# A nanobody interface with a PemK-like protein

This site on a PemK-like protein from Oscillospiraceae mixes exposed hydrophobic side chains with charged and amide groups, spread across a helix, strands and loops. A binder has to cover the nonpolar surface while leaving polar groups with either a partner or access to water.

Target sequence: MKIWEIWFAKFPFEEDPSIEKERPVIILNVDPLEVLSVKVTSHKIRNEDEYDIAIEHWQEAGLRKPSVARISKAMFLDNNKFEYKIGTLHDDDKVSIFTKYKEYIERNN

Starting nanobody: QVQLQESGGGLVQAGGSLRLSCTYSGQTRRIVQLGWFRQAPGKERETVATIFTLDGSTQYADAVKGRFTISRDNAKDTVYLEMNSLKPEDTAVYYCASLRLVGAGKYEDNWGQGTQVTVSS

The two are predicted to dock like this:
Amino acid sequence: MKIWEIWFAKFPFEEDPSIEKERPVIILNVDPLEVLSVKVTSHKIRNEDEYDIAIEHWQEAGLRKPSVARISKAMFLDNNKFEYKIGTLHDDDKVSIFTKYKEYIERNN
Amino acid sequence: QVQLQESGGGLVQAGGSLRLSCTYSGQTRRIVQLGWFRQAPGKERETVATIFTLDGSTQYADAVKGRFTISRDNAKDTVYLEMNSLKPEDTAVYYCASLRLVGAGKYEDNWGQGTQVTVSS
Repeated sequence: MKIWEIWFAKFPFEEDPSIEKERPVIILNVDPLEVLSVKVTSHKIRNEDEYDIAIEHWQEAGLRKPSVARISKAMFLDNNKFEYKIGTLHDDDKVSIFTKYKEYIERNN
Repeated sequence: QVQLQESGGGLVQAGGSLRLSCTYSGQTRRIVQLGWFRQAPGKERETVATIFTLDGSTQYADAVKGRFTISRDNAKDTVYLEMNSLKPEDTAVYYCASLRLVGAGKYEDNWGQGTQVTVSS
């Protein structure tokens, strides 16, 4: 696993972490035990917030549908949650997503 | 939990310099941001400077840009605030704080007890 890769992973529900759903995630940092990941979804219209950001080059990244990075749903996941690599973000999306993540962190503090 | 301990505050003449230090310990692996904040008497606490742990990028309040520098020494689990060209309006209690990602979109902050900086005219 490397930064900017998109993987299919088990991602826990916020309200009930004992329930997990497999979904694409973007890797933002790799630590020996844990991986900082951002949720990816194709449900852009539902539960709109200002920190959802479109993955403009979703097809080149290996995604099957137009998708968003849900910046508000970042999490450290254990290495055993990752199933397989989907692809890697296009360079333009790396910049936009990382900038949005830093903006979110700054405002949340 | 993260424990933070500030040091380096004190009394200084206007135009002087101080270096604040903050050591942090505990569950530090998931810290995504560290920062310095200040609160003057009768005012709300305000952000002074922050550092993003992933890439080391920094942000500063307009009032301190060009005068203050935030930095981090990962080997010592320490974040610093270099304060130059100090003004009486910089007088405040300075706090170190950490932001930790503890769940899916869930963050916790931890705060030091603060250190007093007094700038005399």

All structures and outcomes here are computed predictions, not laboratory measurements. Numbering is sequential along each chain, without an antibody scheme. Every edit is to the binder and is made on the incumbent, the best design so far, which is replaced only by an improvement.

## CDR3 and the helix edge

Trial 1 combines L99->I and G105->K, and the binder is predicted to bind like the starting design. I99 still lies against target N109. K105 gives up glycine's backbone hydrogen bond to target A74 and only grazes E14, S72 and Y104. A new bond from binder S57 to target K102 may offset this and other lost contacts.

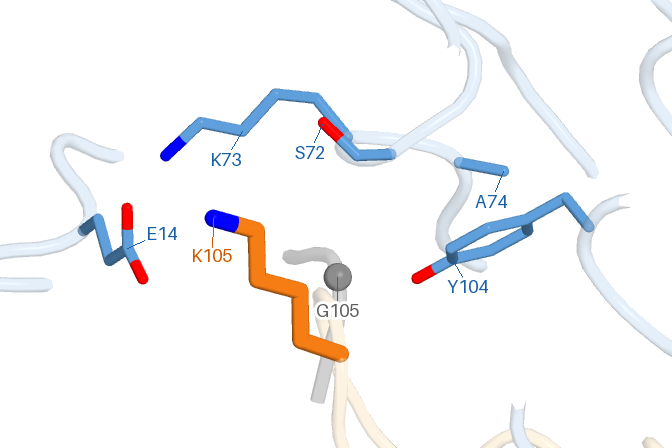
G105->K, with the old residue gray, the new one orange, and target E14, S72, K73, A74 and Y104 blue. Dashes in these pictures mark polar contacts in a single prediction; only those that persist from model to model count as bonds in the text.

For Q59->H in trial 2, the computed result is parity with the incumbent. Glutamine rests against target E106, whereas histidine hardly reaches it, suggesting that this contact contributes little.

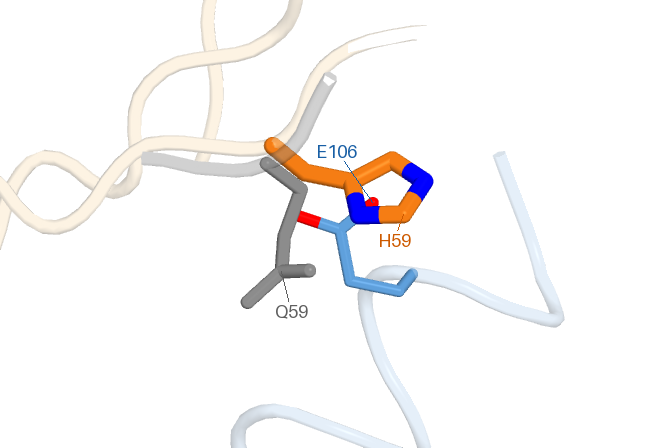
Q59->H beside target E106.

## Around target F98 and F11

Trial 3's variant, R29->Y with D55->A, is expected to bind far worse. The edits remove salt bridges to target D31 and K102, respectively. Lost charge pairing is a plausible cause, but the variant cannot be placed reliably, and neither edit is isolated.

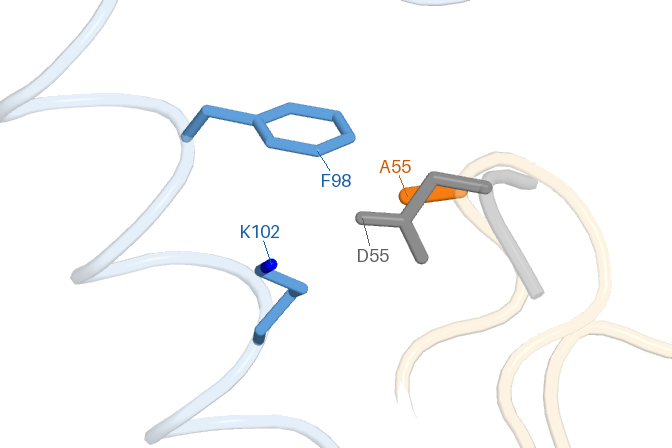
D55->A laid onto the earlier pose, near target F98 and K102.

Carrying L54->D and A104->Q in trial 4, the binder is predicted to bind far worse. Leucine had contacted target N29 and F98, and alanine target F11 and M75. No dependable binding geometry emerges, although burying a carboxylate beside F98 would plausibly be costly.

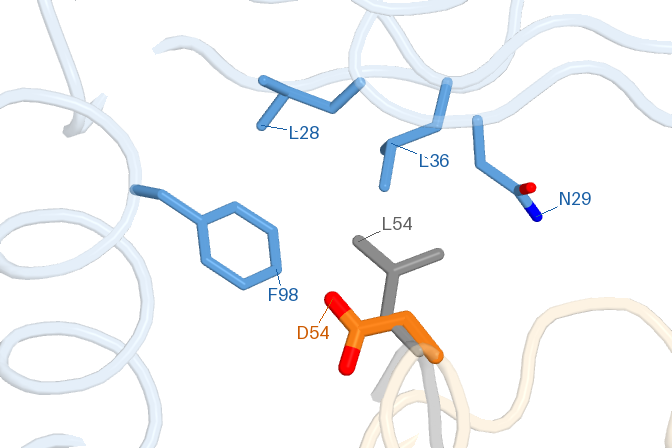
L54->D laid onto the earlier pose, near target L28, N29, L36 and F98.

For R29->Y with L54->V in trial 5, the result is a loss in modelled binding. Tyrosine forfeits the salt bridge to target D31 and makes only glancing contacts. Valine still meets target N29 and F98, but offers less nonpolar surface. Either change could be responsible.

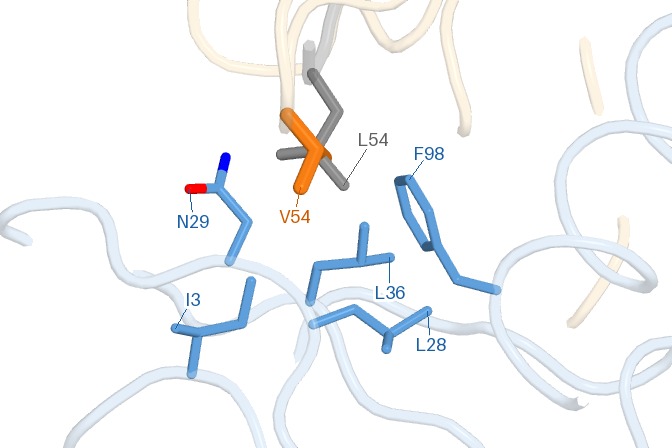
L54->V among target L28, N29, L36 and F98.

Trial 6's A104->D variant is expected to bind about the same. Aspartate stays against target F11 and M75 and adds a salt bridge to K73. The cost of stripping water from these charges may cancel the benefit of pairing them.

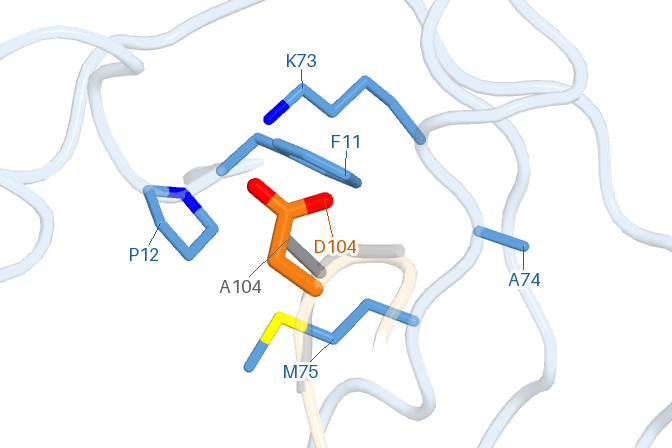
A104->D beside target F11, K73 and M75.

## The helix face and the loop at target S72

Carrying Q33->R in trial 7, the binder is predicted to bind better. Arginine preserves packing with target I105 and N109, and trades a hydrogen bond to N109 for a salt bridge to E106. Its length and positive charge appear to suit this end of the helix. R33 is carried forward.

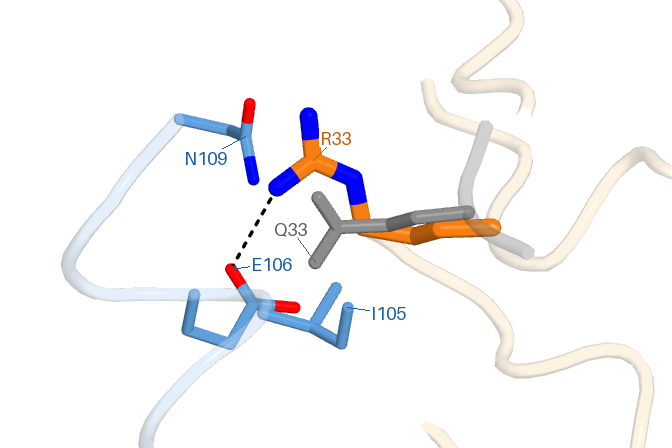
Q33->R beside target I105, E106 and N109.

For G105->N in trial 8, the computed result is a loss relative to the incumbent. Asparagine contacts target S72 and hydrogen-bonds to Y104, which apparently does not repay losing the backbone bond to A74.

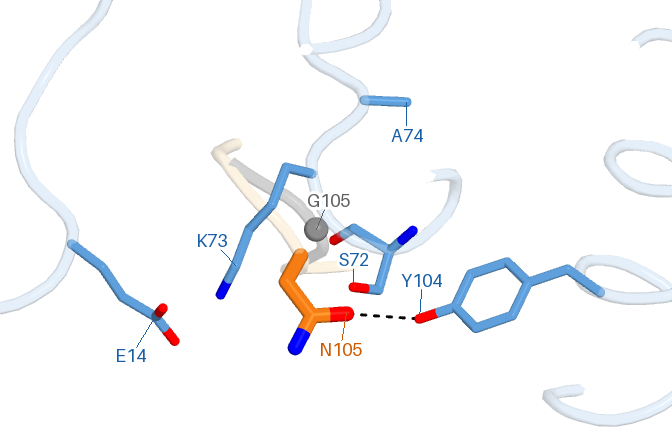
G105->N near target S72, A74 and Y104.

Trial 9's variant, F52->L with G103->R, is expected to bind better, and both edits are kept. Leucine covers target K102, I105 and E106 as phenylalanine did, while position 103 still only skims target A74 and M75. Binder R29 gains a salt bridge to target E34, R33 loses its bridge to target E106, and G105 switches its backbone bond from target A74 to S72. These mixed changes do not clearly explain the gain.

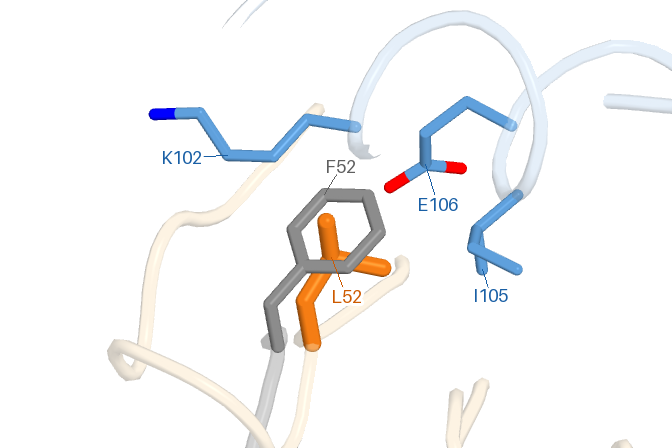
F52->L against target K102, I105 and E106.

Carrying G105->N in trial 10, the binder is predicted to bind like the new incumbent. Asparagine loses the backbone bond to target S72 but hydrogen-bonds to both E14 and Y104, possibly an even exchange.

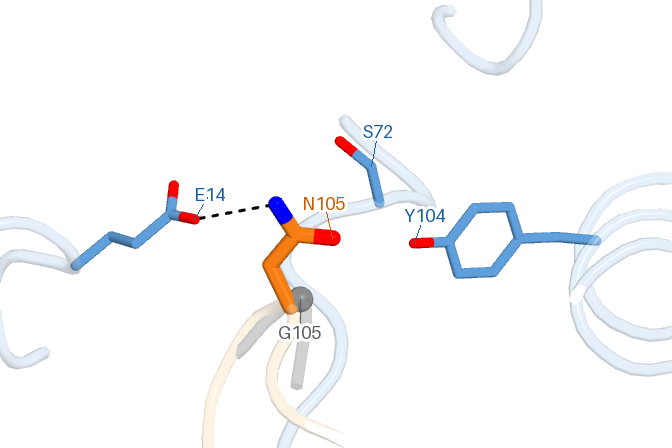
G105->N near target E14, S72 and Y104.

For L52->H in trial 11, the result is a large loss in modelled binding. The binder shifts, and position 52 leaves target K102, I105 and E106 for F76. Leucine and phenylalanine both sit on that helix face, so histidine's polarity is a likely difficulty.

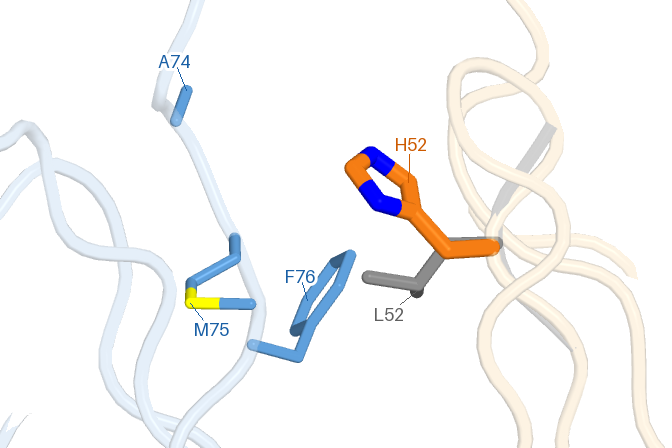
L52->H near target A74, M75 and F76, with the old binder laid onto the new pose.

## The strands and neighboring surfaces

Trial 12's L54->I variant is expected to bind better and becomes the incumbent. Isoleucine retains contact with target F98 and Y101 and exchanges polar N29 for nonpolar L28. With side-chain size unchanged, its different branching probably fits this hydrophobic patch more closely.

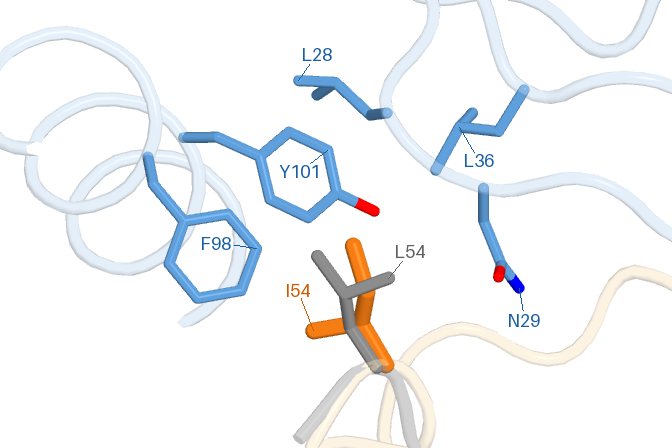
L54->I among target L28, N29, F98 and Y101.

Carrying R33->E and L101->A in trial 13, the binder is predicted to bind far worse. Its pose moves, and glutamate bonds to target N109 in place of arginine's bonds to the backbone of I105 and R107. Alanine keeps target F76 but loses A74 and M75. Negative charge near the helix's carbonyl-rich end and reduced hydrophobic coverage could both contribute.

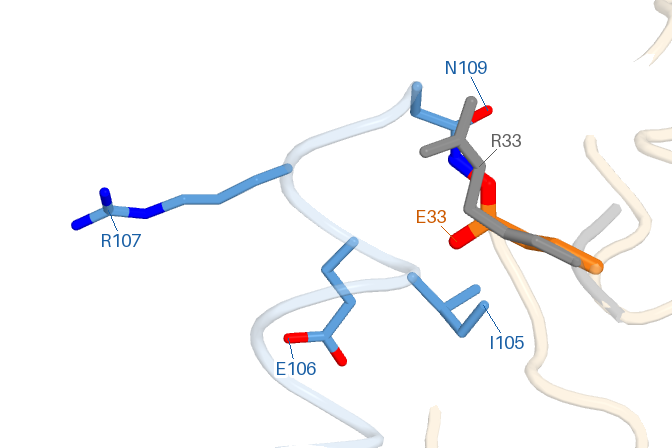
R33->E near target I105, E106, R107 and N109.

For G105->N in trial 14, the computed result is parity. This time asparagine retains the backbone bond to target S72 while adding bonds to E14 and Y104. Binder R33 loses its bond to target R107, and the added contacts bring no net benefit.

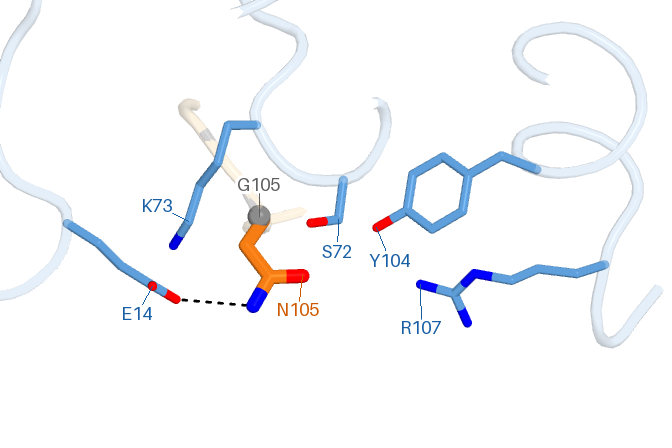
G105->N near target E14, S72, Y104 and R107.

## The target's C-terminal tail

Trial 15's variant, R29->Q with Y107->K, is expected to bind better, and both edits are carried forward. Position 29 remains marginal. Where tyrosine lay against target Y104 and I105, lysine hydrogen-bonds to the backbone of target Y104 and R107, and its own backbone bonds to target N109. Binder R33 and T47 also gain bonds to target N108. This polar network may explain the gain, though neither edit is tested alone.

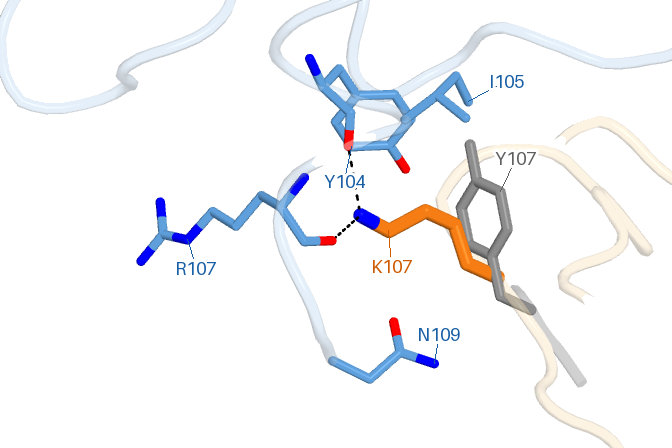
Y107->K beside target Y104, I105, R107 and N109.

Carrying L52->F and K107->H in trial 16, the binder is predicted to bind far worse. Phenylalanine keeps leucine's partners. Histidine rests against target Y104 and N108 without lysine's hydrogen bonds, and binder R33 loses its bonds to target I105, E106 and N108. Disruption of the network is a likely cause, to which either edit could contribute.

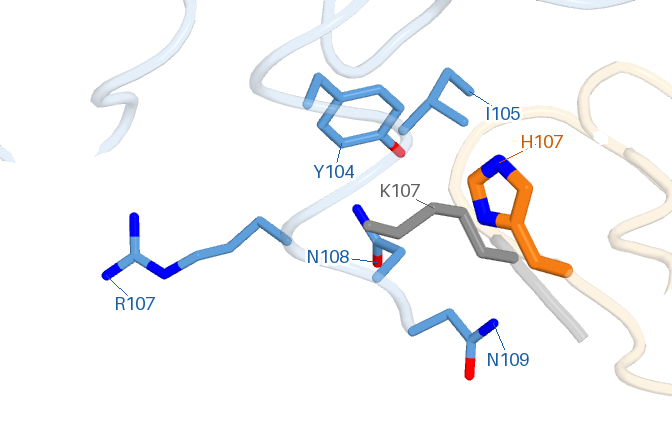
K107->H beside target Y104, R107, N108 and N109.

## The aromatic patches and adjoining loops

For I54->V with G105->I in trial 17, the result is a large loss in modelled binding. Valine no longer reaches target L28. I105 of the binder contacts target E14, S72 and K73 but lacks glycine's backbone bond, and the bonds to target N108 also disappear. Too little bulk at one position and too much at the other may combine.

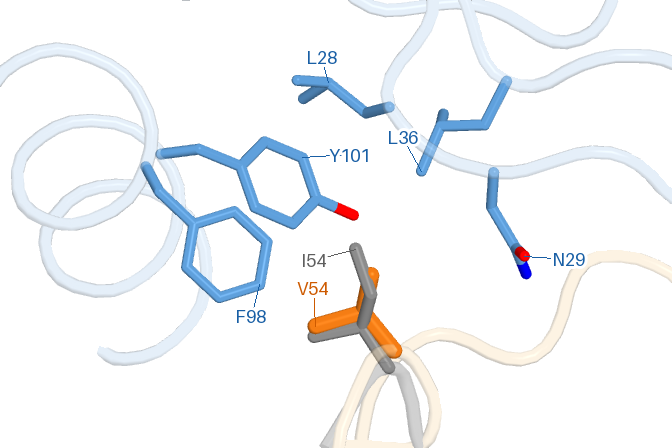
I54->V among target L28, F98 and Y101.

Trial 18's variant, R30->Y with V32->W, is expected to bind far worse. Arginine had paired with target E34, and valine had fitted against target F76 and I105. The variant has no trustworthy placement, so lost charge pairing and crowding by tryptophan remain conjectures.

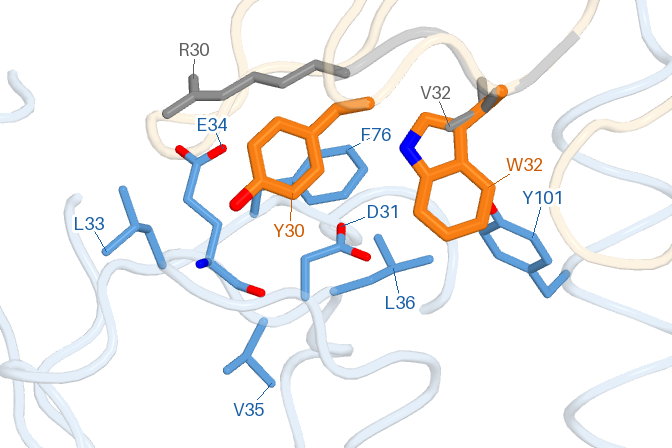
R30->Y and V32->W laid onto the earlier pose, near target E34, L36, F76 and Y101.

## The whole interface

The best design is that of trial 15, predicted to bind far better than the start, with a confidently modelled interface. It carries R29->Q, Q33->R, F52->L, L54->I, G103->R and Y107->K.

Final sequence: QVQLQESGGGLVQAGGSLRLSCTYSGQTQRIVRLGWFRQAPGKERETVATILTIDGSTQYADAVKGRFTISRDNAKDTVYLEMNSLKPEDTAVYYCASLRLVRAGKKEDNWGQGTQVTVSS

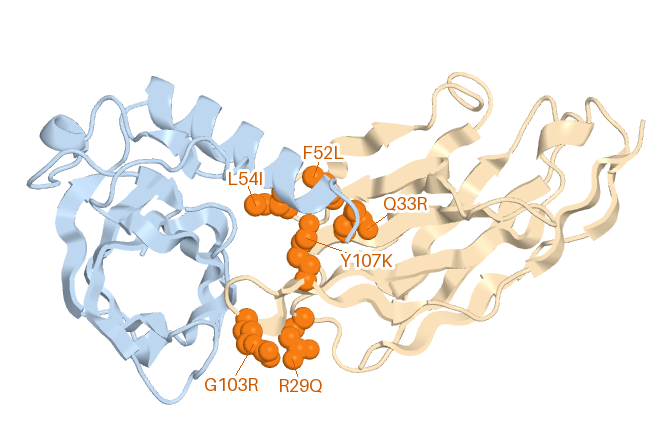
The final complex, with the target pale blue, the binder pale orange and side chains that differ from the start as orange spheres.

The predictions favor medium-sized aliphatic side chains over the target's nonpolar surface. Binder I54 meets target L28, F98 and Y101, binder L52 covers the helix face, and V32 and L101 span target F76 and I105. At the helix end and tail, they favor long, positively charged hydrogen-bond donors at binder positions 33 and 107. Single edits support R33 and I54, whereas the case for K107 rests on paired edits.

The favored design also keeps salt bridges from binder R30 to target E34 and from binder D55 to target K102, along with glycine at 105, where no replacement improves predicted binding. The predictions argue against histidine at 52. On the weaker evidence of paired edits, they also discourage acidic residues at 33 or 54, smaller side chains at 54 or 101, bulk at 32, and removal of those two salt bridges.